What a binder for a helix-and-loop surface needs

This antibody lies across a surface where greasy helix residues sit beside a lysine-bearing strand and a polar loop. The target is a DUF1659 domain-containing protein from Bacillota. Its heavy chain covers the strand and the end of the last helix, while its light chain reaches over the neighboring loop and helices. Every structure and outcome here was computed by a prediction model, not measured, and real binding may differ.

Target sequence: MPIIANQANSKVKLVLNAGLDVNNKTIMKSKTFANVKSAAQNEDLYNLGVAISDLQEYELANIVRYDEYELLEEI

Starting antibody, heavy then light chain: VH: QVQLVQSGAEVRKPGASVTVSCKTSGYTFTSYSIVWVRQAPGQGLEWMGVIDLYDGMKYFAQKFKGRVTLTRDTSTSTVFMELSSLRSDDTAIYYCARGGPYDDDGDLYPGFDFWGQGTLVTVSS VL: DIVMTQSPLSLPVTPGEAASISCRSSQSLLSLFESNYMDWYLQKPGQSPQLLIYLVSNRFTGVPHRFSGSGSGTEFTLKISRVEAEDVGVYYCMQGLVPHTFGQGTKVEIK

Predicted complex (target, then binder):
């Protein structure tokens, strides 16, 4: 029986620079958005992340996409 | 039981600032967000911003960015909204409301399920 | 920003009649996400808003079954199967993507 990958919903994470702590080390914060369509294009997700980032005070450092696959036996 | 209790009515002159407090009880303060919504006399609802209490993240409507400051005091389970550079068209009832819980995997969205009683802010010369 | 447009803006009803309120979004609420983030709120006279429906069709705790929500993408509807006197107030739709935006409101009143 061959094994196939069934793609689940994706997530997008904004990684933000929240400034420095008391020891002058960078504080990084993140915010994750679930229930993203697996077919969503990377450019569209990036643009969404930038638009959301413009509504908050921290500097956007990067945007991370998570894809999830369920491994199943083919019926 | 979940409660959000707001500070009392305020009167200010144009150019001043005002702070409205929102004291919460009956739930885990740091597991939810607090949103701020205002309503001018005879008008509809307008979202102003949100503070996520889990991580302290804040989001603001563009119209209010730069004029609204959201802060919290975890020891008293209280959120504070400061609106600066007040204008006469800032006269409104200001509401706080609880937004959905979060987990490590992303946002859960149950809507704005509990609301404060509202705080009338009047801006007049 | 996503503009939410409600109709009608005023809805006089006789008790026991059905009522229907529509809400249209300027963009699909399903563009990048699998869920329609759409809520309905009721503001009774002199009160704070209260949540009625979340995620299009889910009744919040304690909301009577005469309230139902439906729709997808850009078109959404709130129905009240048999209006009661306590249902008087202003109904707002809201899209739940940041930045959050409300419809203009629909005033339901007894005629």
């Amino acid at each position: 029986m061959p094994i196939i990958a069934n793609q689940a919903n994706s997530k997008v994470k904004l990684v933000l620079n929240a400034g420095l702590d008391v020891n002058n080390k960078t504080i990084m914060k993140s915010k994750t958005f679930a229930n993203v369509k697996s077919a969503a294009q990377n450019e569209d997700l990036y643009n969404l992340g930038v638009a959301i980032s413009d509504l908050q005070e921290y500097e956007l450092a990067n945007i991370v996409r998570y894809d999830e696959y369920e491994l199943l036996e083919e019926i | 039981q979940v409660q959000l209790v707001q500070s009392g009515a305020e009167v200010r002159k144009p150019g001043a600032s005002v702070t409205v407090s929102c004291k919460t009880s009956g739930y885990t303060f740091t597991s939810y967000s607090i949103v701020w919504v205002r309503q001018a006399p005879g008008q509809g609802l307008e979202w102003m911003g949100v503070i996520d209490l889990y991580d302290g993240m804040k989001y603001f409507a563009q119209k209010f960015k730069g004029r609204v400051t959201l802060t919290r005091d975890t020891s008293t389970s209280t959120v504070f909204m400061e609106l600066s550079s007040l204008r006469s068209d800032d006269t409104a009832i200001y509401y706080c409301a609880r937004g959905g819980p979060y987990d490590d995997d992303g946002d859960l969205y149950p809507g704005f399920d509990f609301w404060g009683q509202g705080t009338l802010v009047t801006v007049s010369s | 920003d996503i503009v939410m447009t409600q109709s009608p803006l005023s809805l006089p009803v006789t008790p026991g009649e059905a009522a229907s309120i529509s809400c249209r979004s300027s963009q699909s609420l399903l563009s990048l996400f699998e869920s329609n983030y759409m809520d309905w709120y009721l503001q009774k006279p002199g009160q704070s808003p209260q949540l009625l429906i979340y995620l299009v069709s889910n009744r919040f705790t304690g909301v009577p079954h005469r309230f139902s929500g439906s729709g997808s993408g850009t078109e959404f509807t709130l129905k009240i199967s048999r209006v009661e006197a306590e249902d008087v107030g202003v109904y707002y739709c809201m899209q739940g993507l940041v930045p959050h935006t409300f419809g203009q409101g629909t005033k339901v009143e007894i005629k």

Residues are counted sequentially along each chain, not by an antibody numbering scheme. Each variant was compared with the working design, the best so far.

The first variant carried light-chain L32E, in the first light-chain loop. L32 packed against target D44, L45 and L48 and shared a backbone hydrogen bond with K37. Bottom line on L32E: much poorer predicted binding, so the working design stood. The model found no reliable placement for the new side chain. Glutamate probably suits this spot badly because it puts a negative charge among leucines and beside the like-charged D44.

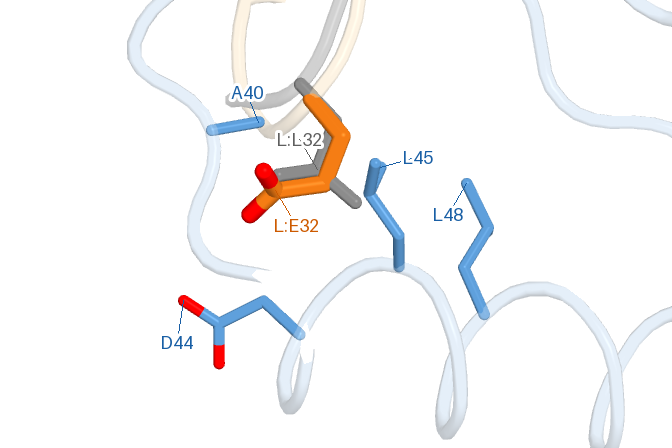
Light-chain L32E, with the old side chain in gray, the new one in orange and target residues A40, D44, L45 and L48 in blue. In every panel, a dashed line is a polar contact in that particular model; the text counts only contacts that most of the models share.

Next door, light-chain F33S replaced an aromatic ring that packed against target V36 and L48. Taken alone, the F33S variant may well bind the target far less tightly than the working design, by the model's prediction. It was set aside. Its contacts could not be placed with confidence, but serine is small and polar, and likely gives up most of the greasy contact.

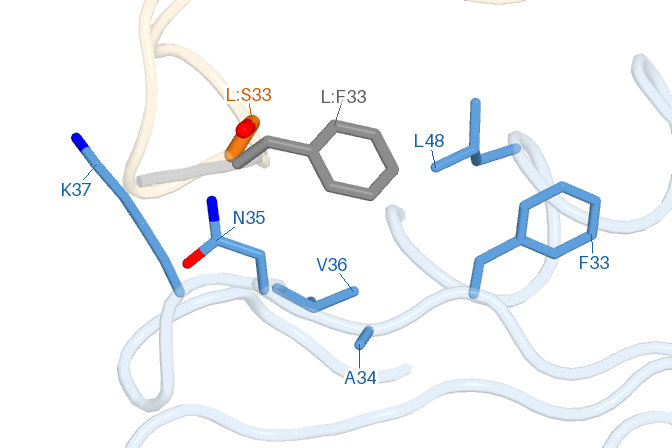
Light-chain F33S, shown with target residues F33, A34, N35, V36, K37 and L48.

The third variant, K58S, moved to the second heavy-chain loop, where K58 only grazed target L55, Q56 and E57. K58S in the heavy chain was predicted to leave binding about as it was, and it was not kept. S58 still brushed L55 and Q56. Elsewhere, light-chain Y37 gained a hydrogen bond to N35 while light-chain V98 lost its packing on L55. The lysine was probably contributing little in this pose.

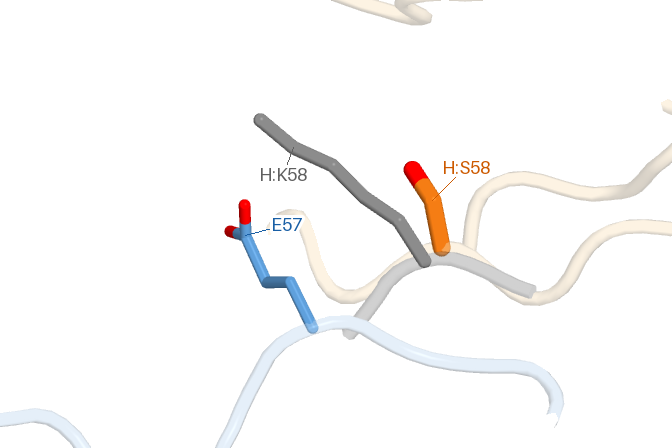
Heavy-chain K58S, shown with target residue E57.

Three changes then came together: heavy-chain M57E and Y102F, and light-chain Y37F. M57 packed on target L16, Q56 and Y58; Y102, in the third heavy-chain loop, lightly met K31; Y37 lightly met N35. For the binder in complex with the target, this trio was predicted to be a strongly affinity-reducing combination, and the working design stayed put. No dependable contacts emerged for any of the three, and the loss can't be assigned to one of them.

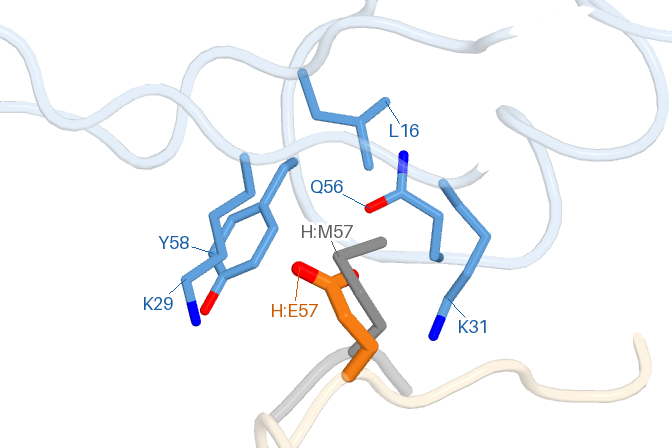
Heavy-chain M57E, shown with target residues L16, K29, K31, Q56 and Y58.

Light-chain F33 was revisited with F33R, swapping the ring that met V36 and L48 for a long, positively charged chain. For F33R, predicted binding to the target was lower, and the change was dropped. Again the model gave no trustworthy pose. As with serine, the likely problem is a polar side chain where the target offers greasy contacts.

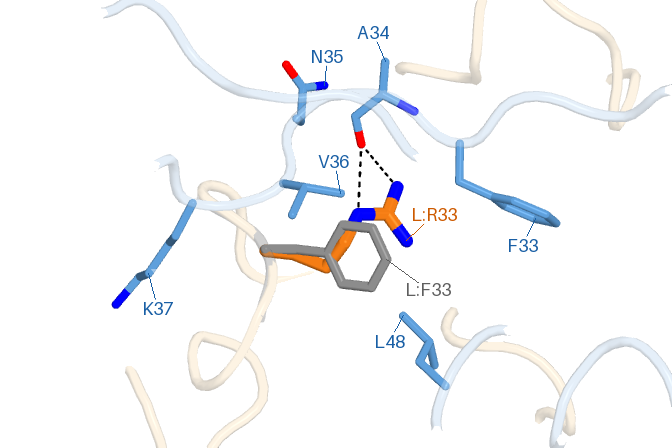
Light-chain F33R, shown with target residues F33, A34, N35, V36, K37 and L48.

Light-chain S31D came next, in the same loop, where S31 made only slight contact with target K37. Predicted binding by the S31D variant resembled that of the working design, which was retained. D31 touched K37 just as lightly. Opposite charges could attract here, but no salt bridge appeared, which may be why little changed.

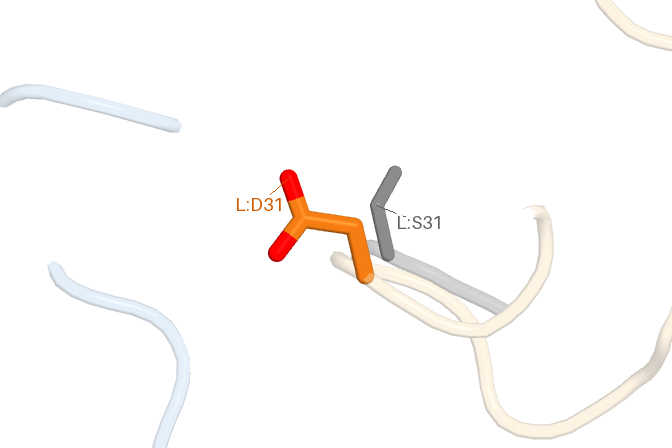
Light-chain S31D, with no target residue close enough to be drawn.

Another trio followed: heavy-chain G106T with light-chain L32W and Y37R. G106, in the third heavy-chain loop, skimmed target T32 and A34; L32 held its packing on D44, L45 and L48 and its backbone bond with K37; Y37 lay near N35. Bottom line on the trio: poorer predicted binding, with nothing carried forward. The model could not settle the new contacts, so they don't explain the result or show which change was responsible.

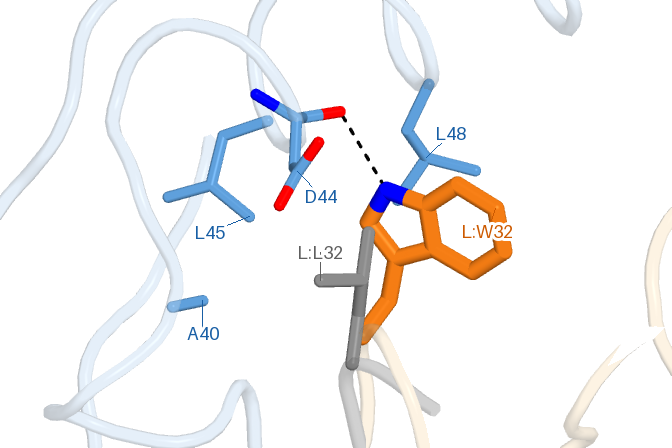
Light-chain L32W, shown with target residues A40, D44, L45 and L48.

Heavy-chain M57D then tested an acid by itself at the position that packed on target L16, Q56 and Y58. Taken alone, the M57D variant may well bind the target less tightly than the working design, according to the prediction, so M57 remained. No clear pose came back. Target lysines K29 and K31 are nearby, yet a short charged side chain probably can't replace methionine's greasy contact with L16 and Y58.

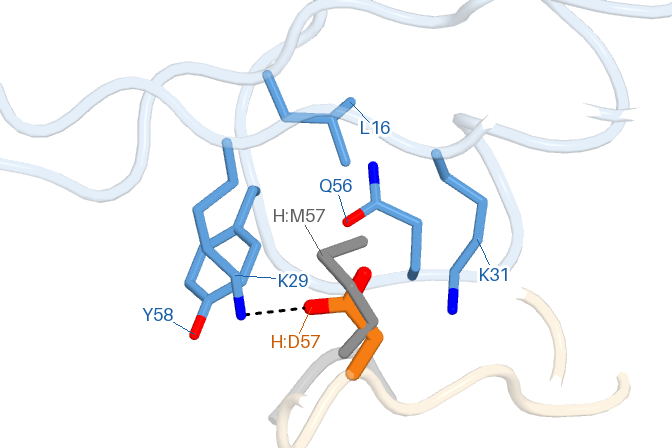
Heavy-chain M57D, shown with target residues L16, K29, K31, Q56 and Y58.

Heavy-chain Y59F removed only a hydroxyl group, from a ring packed on target I52, L55 and Q56. Y59F in the heavy chain was predicted to strengthen binding by a large margin, and it joined the working design. F59 kept all those contacts and added packing on K31. Light-chain Y37 gained a hydrogen bond to N35, while M57 lost its contact with Q56 and V98 its packing on L55. A less polar ring probably suits the greasy I52 and L55 better.

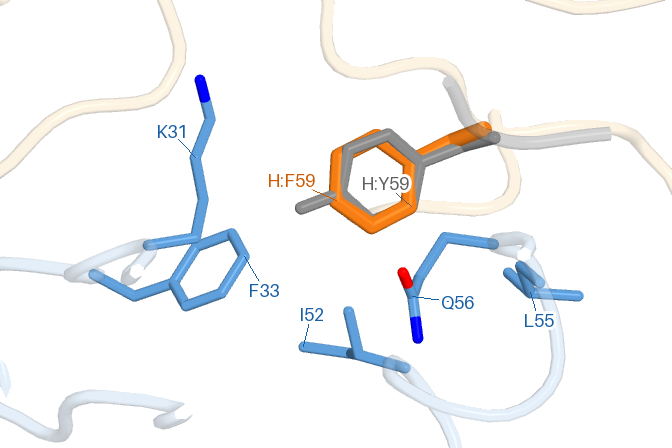
Heavy-chain Y59F, shown with target residues K31, F33, I52, L55 and Q56.

With F59 in place, light-chain L30E altered a residue whose backbone hydrogen-bonded to target K37. For the complex, L30E was predicted to be a roughly affinity-neutral change, and L30 was kept. E30 made the same backbone bond, which doesn't depend on the side chain's identity.

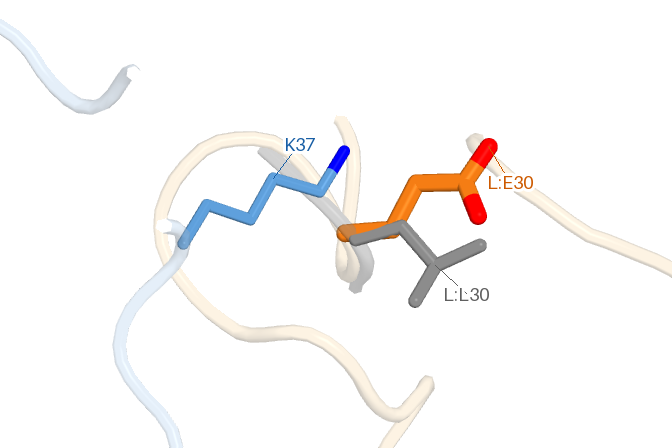
Light-chain L30E, shown with target residue K37.

Light-chain L30V put a smaller greasy side chain at the same place, over the same backbone bond to K37. For L30V, predicted binding was steady, and the working design was unchanged. The bond survived again, though light-chain S35 lost a hydrogen bond to N35. The side chain at 30 seems to matter little.

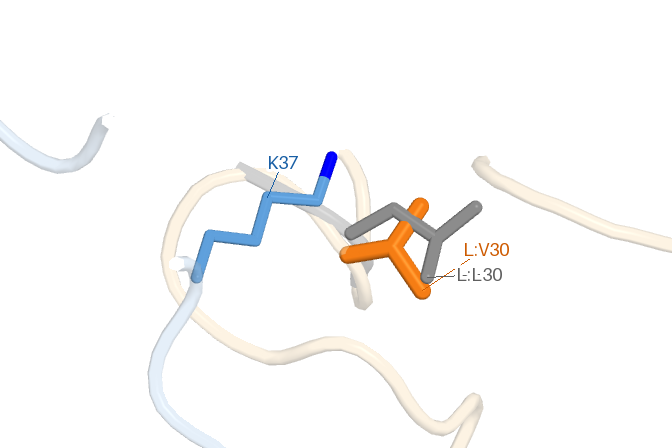
Light-chain L30V, shown with target residue K37.

Heavy-chain D55W replaced an acid that formed a salt bridge with target K31 and a backbone hydrogen bond to K29. Predicted binding by the D55W variant trailed that of the working design by a wide margin, so D55 stayed. W55 only grazed K29, although light-chain F33 newly packed on the target's own F33. Losing the negative charge opposite the lysines is the likeliest cause.

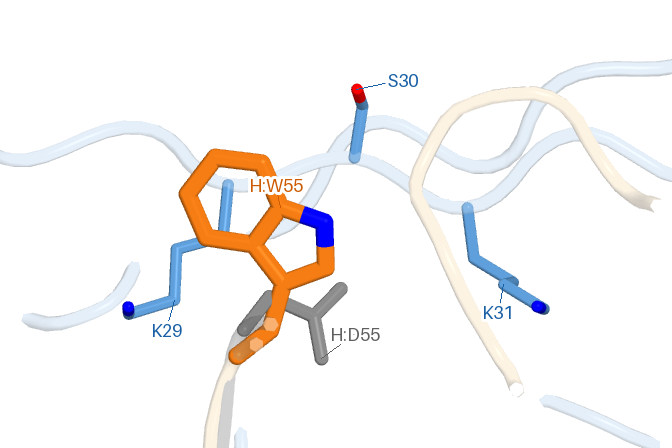
Heavy-chain D55W, shown with target residues K29, S30 and K31.

Heavy-chain G100R and G106I were combined with light-chain E34V. G100 had no steady contact, G106 brushed target A34, and E34 packed on N9 and K37 while sharing a backbone bond with N35. Bottom line on this set: improved predicted binding, and all three changes were adopted. V34 kept its contacts and also packed on N35; neither heavy-chain newcomer held the target steadily, and S35 lost its bond to N35. The gain can't be credited to any single change.

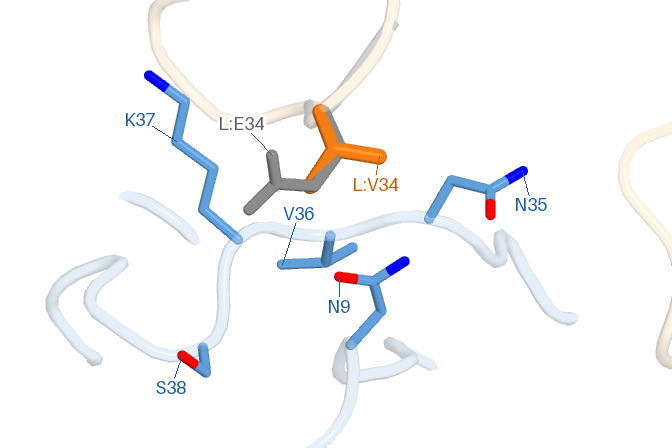
Light-chain E34V, shown with target residues N9, N35, V36, K37 and S38.

Light-chain V98L lengthened a greasy side chain in the third light-chain loop, where V98 lightly touched target I52 and L55. Taken alone, the V98L variant may well bind the target more tightly than the working design, the model predicted, and it became the new one. L98 packed on target F33, probably thanks to its extra reach. Heavy-chain K58 also gained a salt bridge with E57, and K65 a side-chain hydrogen bond to the backbone of Q56.

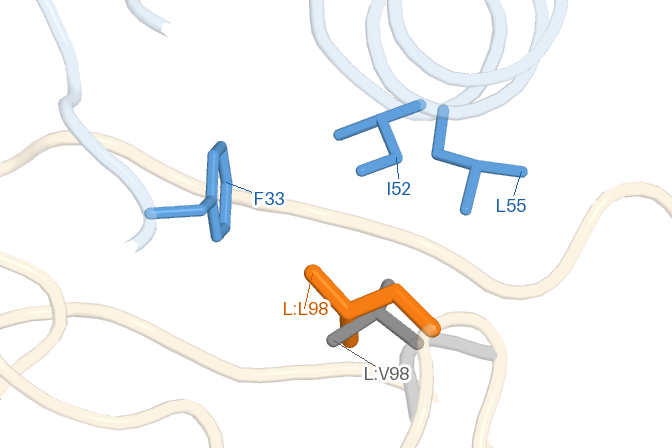
Light-chain V98L, shown with target residues F33, I52 and L55.

Finally, heavy-chain I106T changed a residue that skimmed target T32, F33 and A34. I106T was predicted to leave binding about as it was, and I106 was retained. T106 lightly touched N35 instead, while neighboring D105 gained a hydrogen bond to N35. Swapping one set of slight contacts for another may explain the small effect.

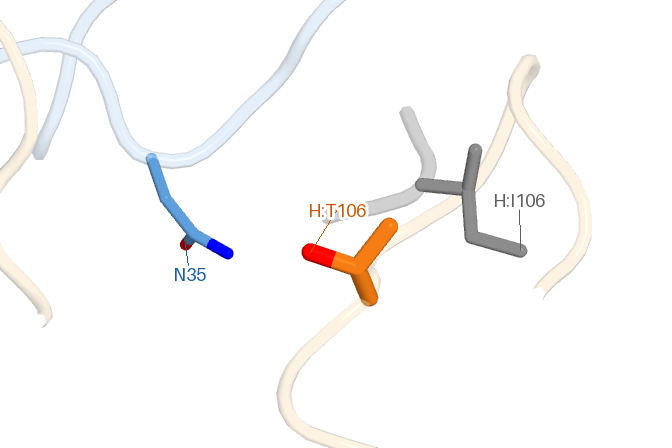
Heavy-chain I106T, with the old binder laid onto the new pose and target residue N35 shown.

The best design overall was therefore the V98L variant, which also carries Y59F, G100R, G106I and E34V. Its binding was predicted to be far better than the starting antibody's.

Final antibody, heavy then light chain: VH: QVQLVQSGAEVRKPGASVTVSCKTSGYTFTSYSIVWVRQAPGQGLEWMGVIDLYDGMKFFAQKFKGRVTLTRDTSTSTVFMELSSLRSDDTAIYYCARGRPYDDDIDLYPGFDFWGQGTLVTVSS VL: DIVMTQSPLSLPVTPGEAASISCRSSQSLLSLFVSNYMDWYLQKPGQSPQLLIYLVSNRFTGVPHRFSGSGSGTEFTLKISRVEAEDVGVYYCMQGLLPHTFGQGTKVEIK

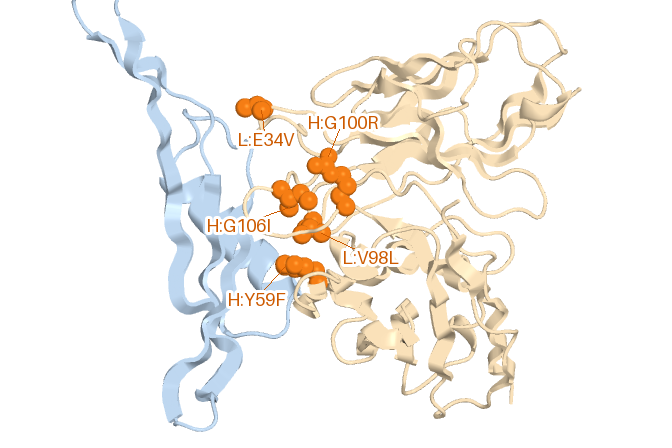
The whole final complex, with the target in pale blue, the binder in pale orange and the side chains that differ from the start as orange spheres.

For this target, the predictions favor greasy side chains over its greasy patches and acids opposite its lysines. In the heavy chain, that means phenylalanine at 59 against I52 and L55, and aspartate at 55 facing K31. Methionine at 57 looks worth keeping: aspartate there was predicted to hurt on its own, and glutamate did so only in company. In the light chain, F33 should stay aromatic and greasy, since both serine and arginine fared worse. L32 should not become glutamate; tryptophan remains unresolved because it was tested with other changes. Leucine at 98 is favored over valine. Positions 30 and 31 tolerated the changes tried, as did heavy-chain 58 in the starting design and 106 when isoleucine became threonine. Valine at 34 belongs to a successful set, but its own share is unknown. Above all, avoid putting charge or polarity where the binder meets greasy target residues, and avoid giving up the acid that pairs with K31.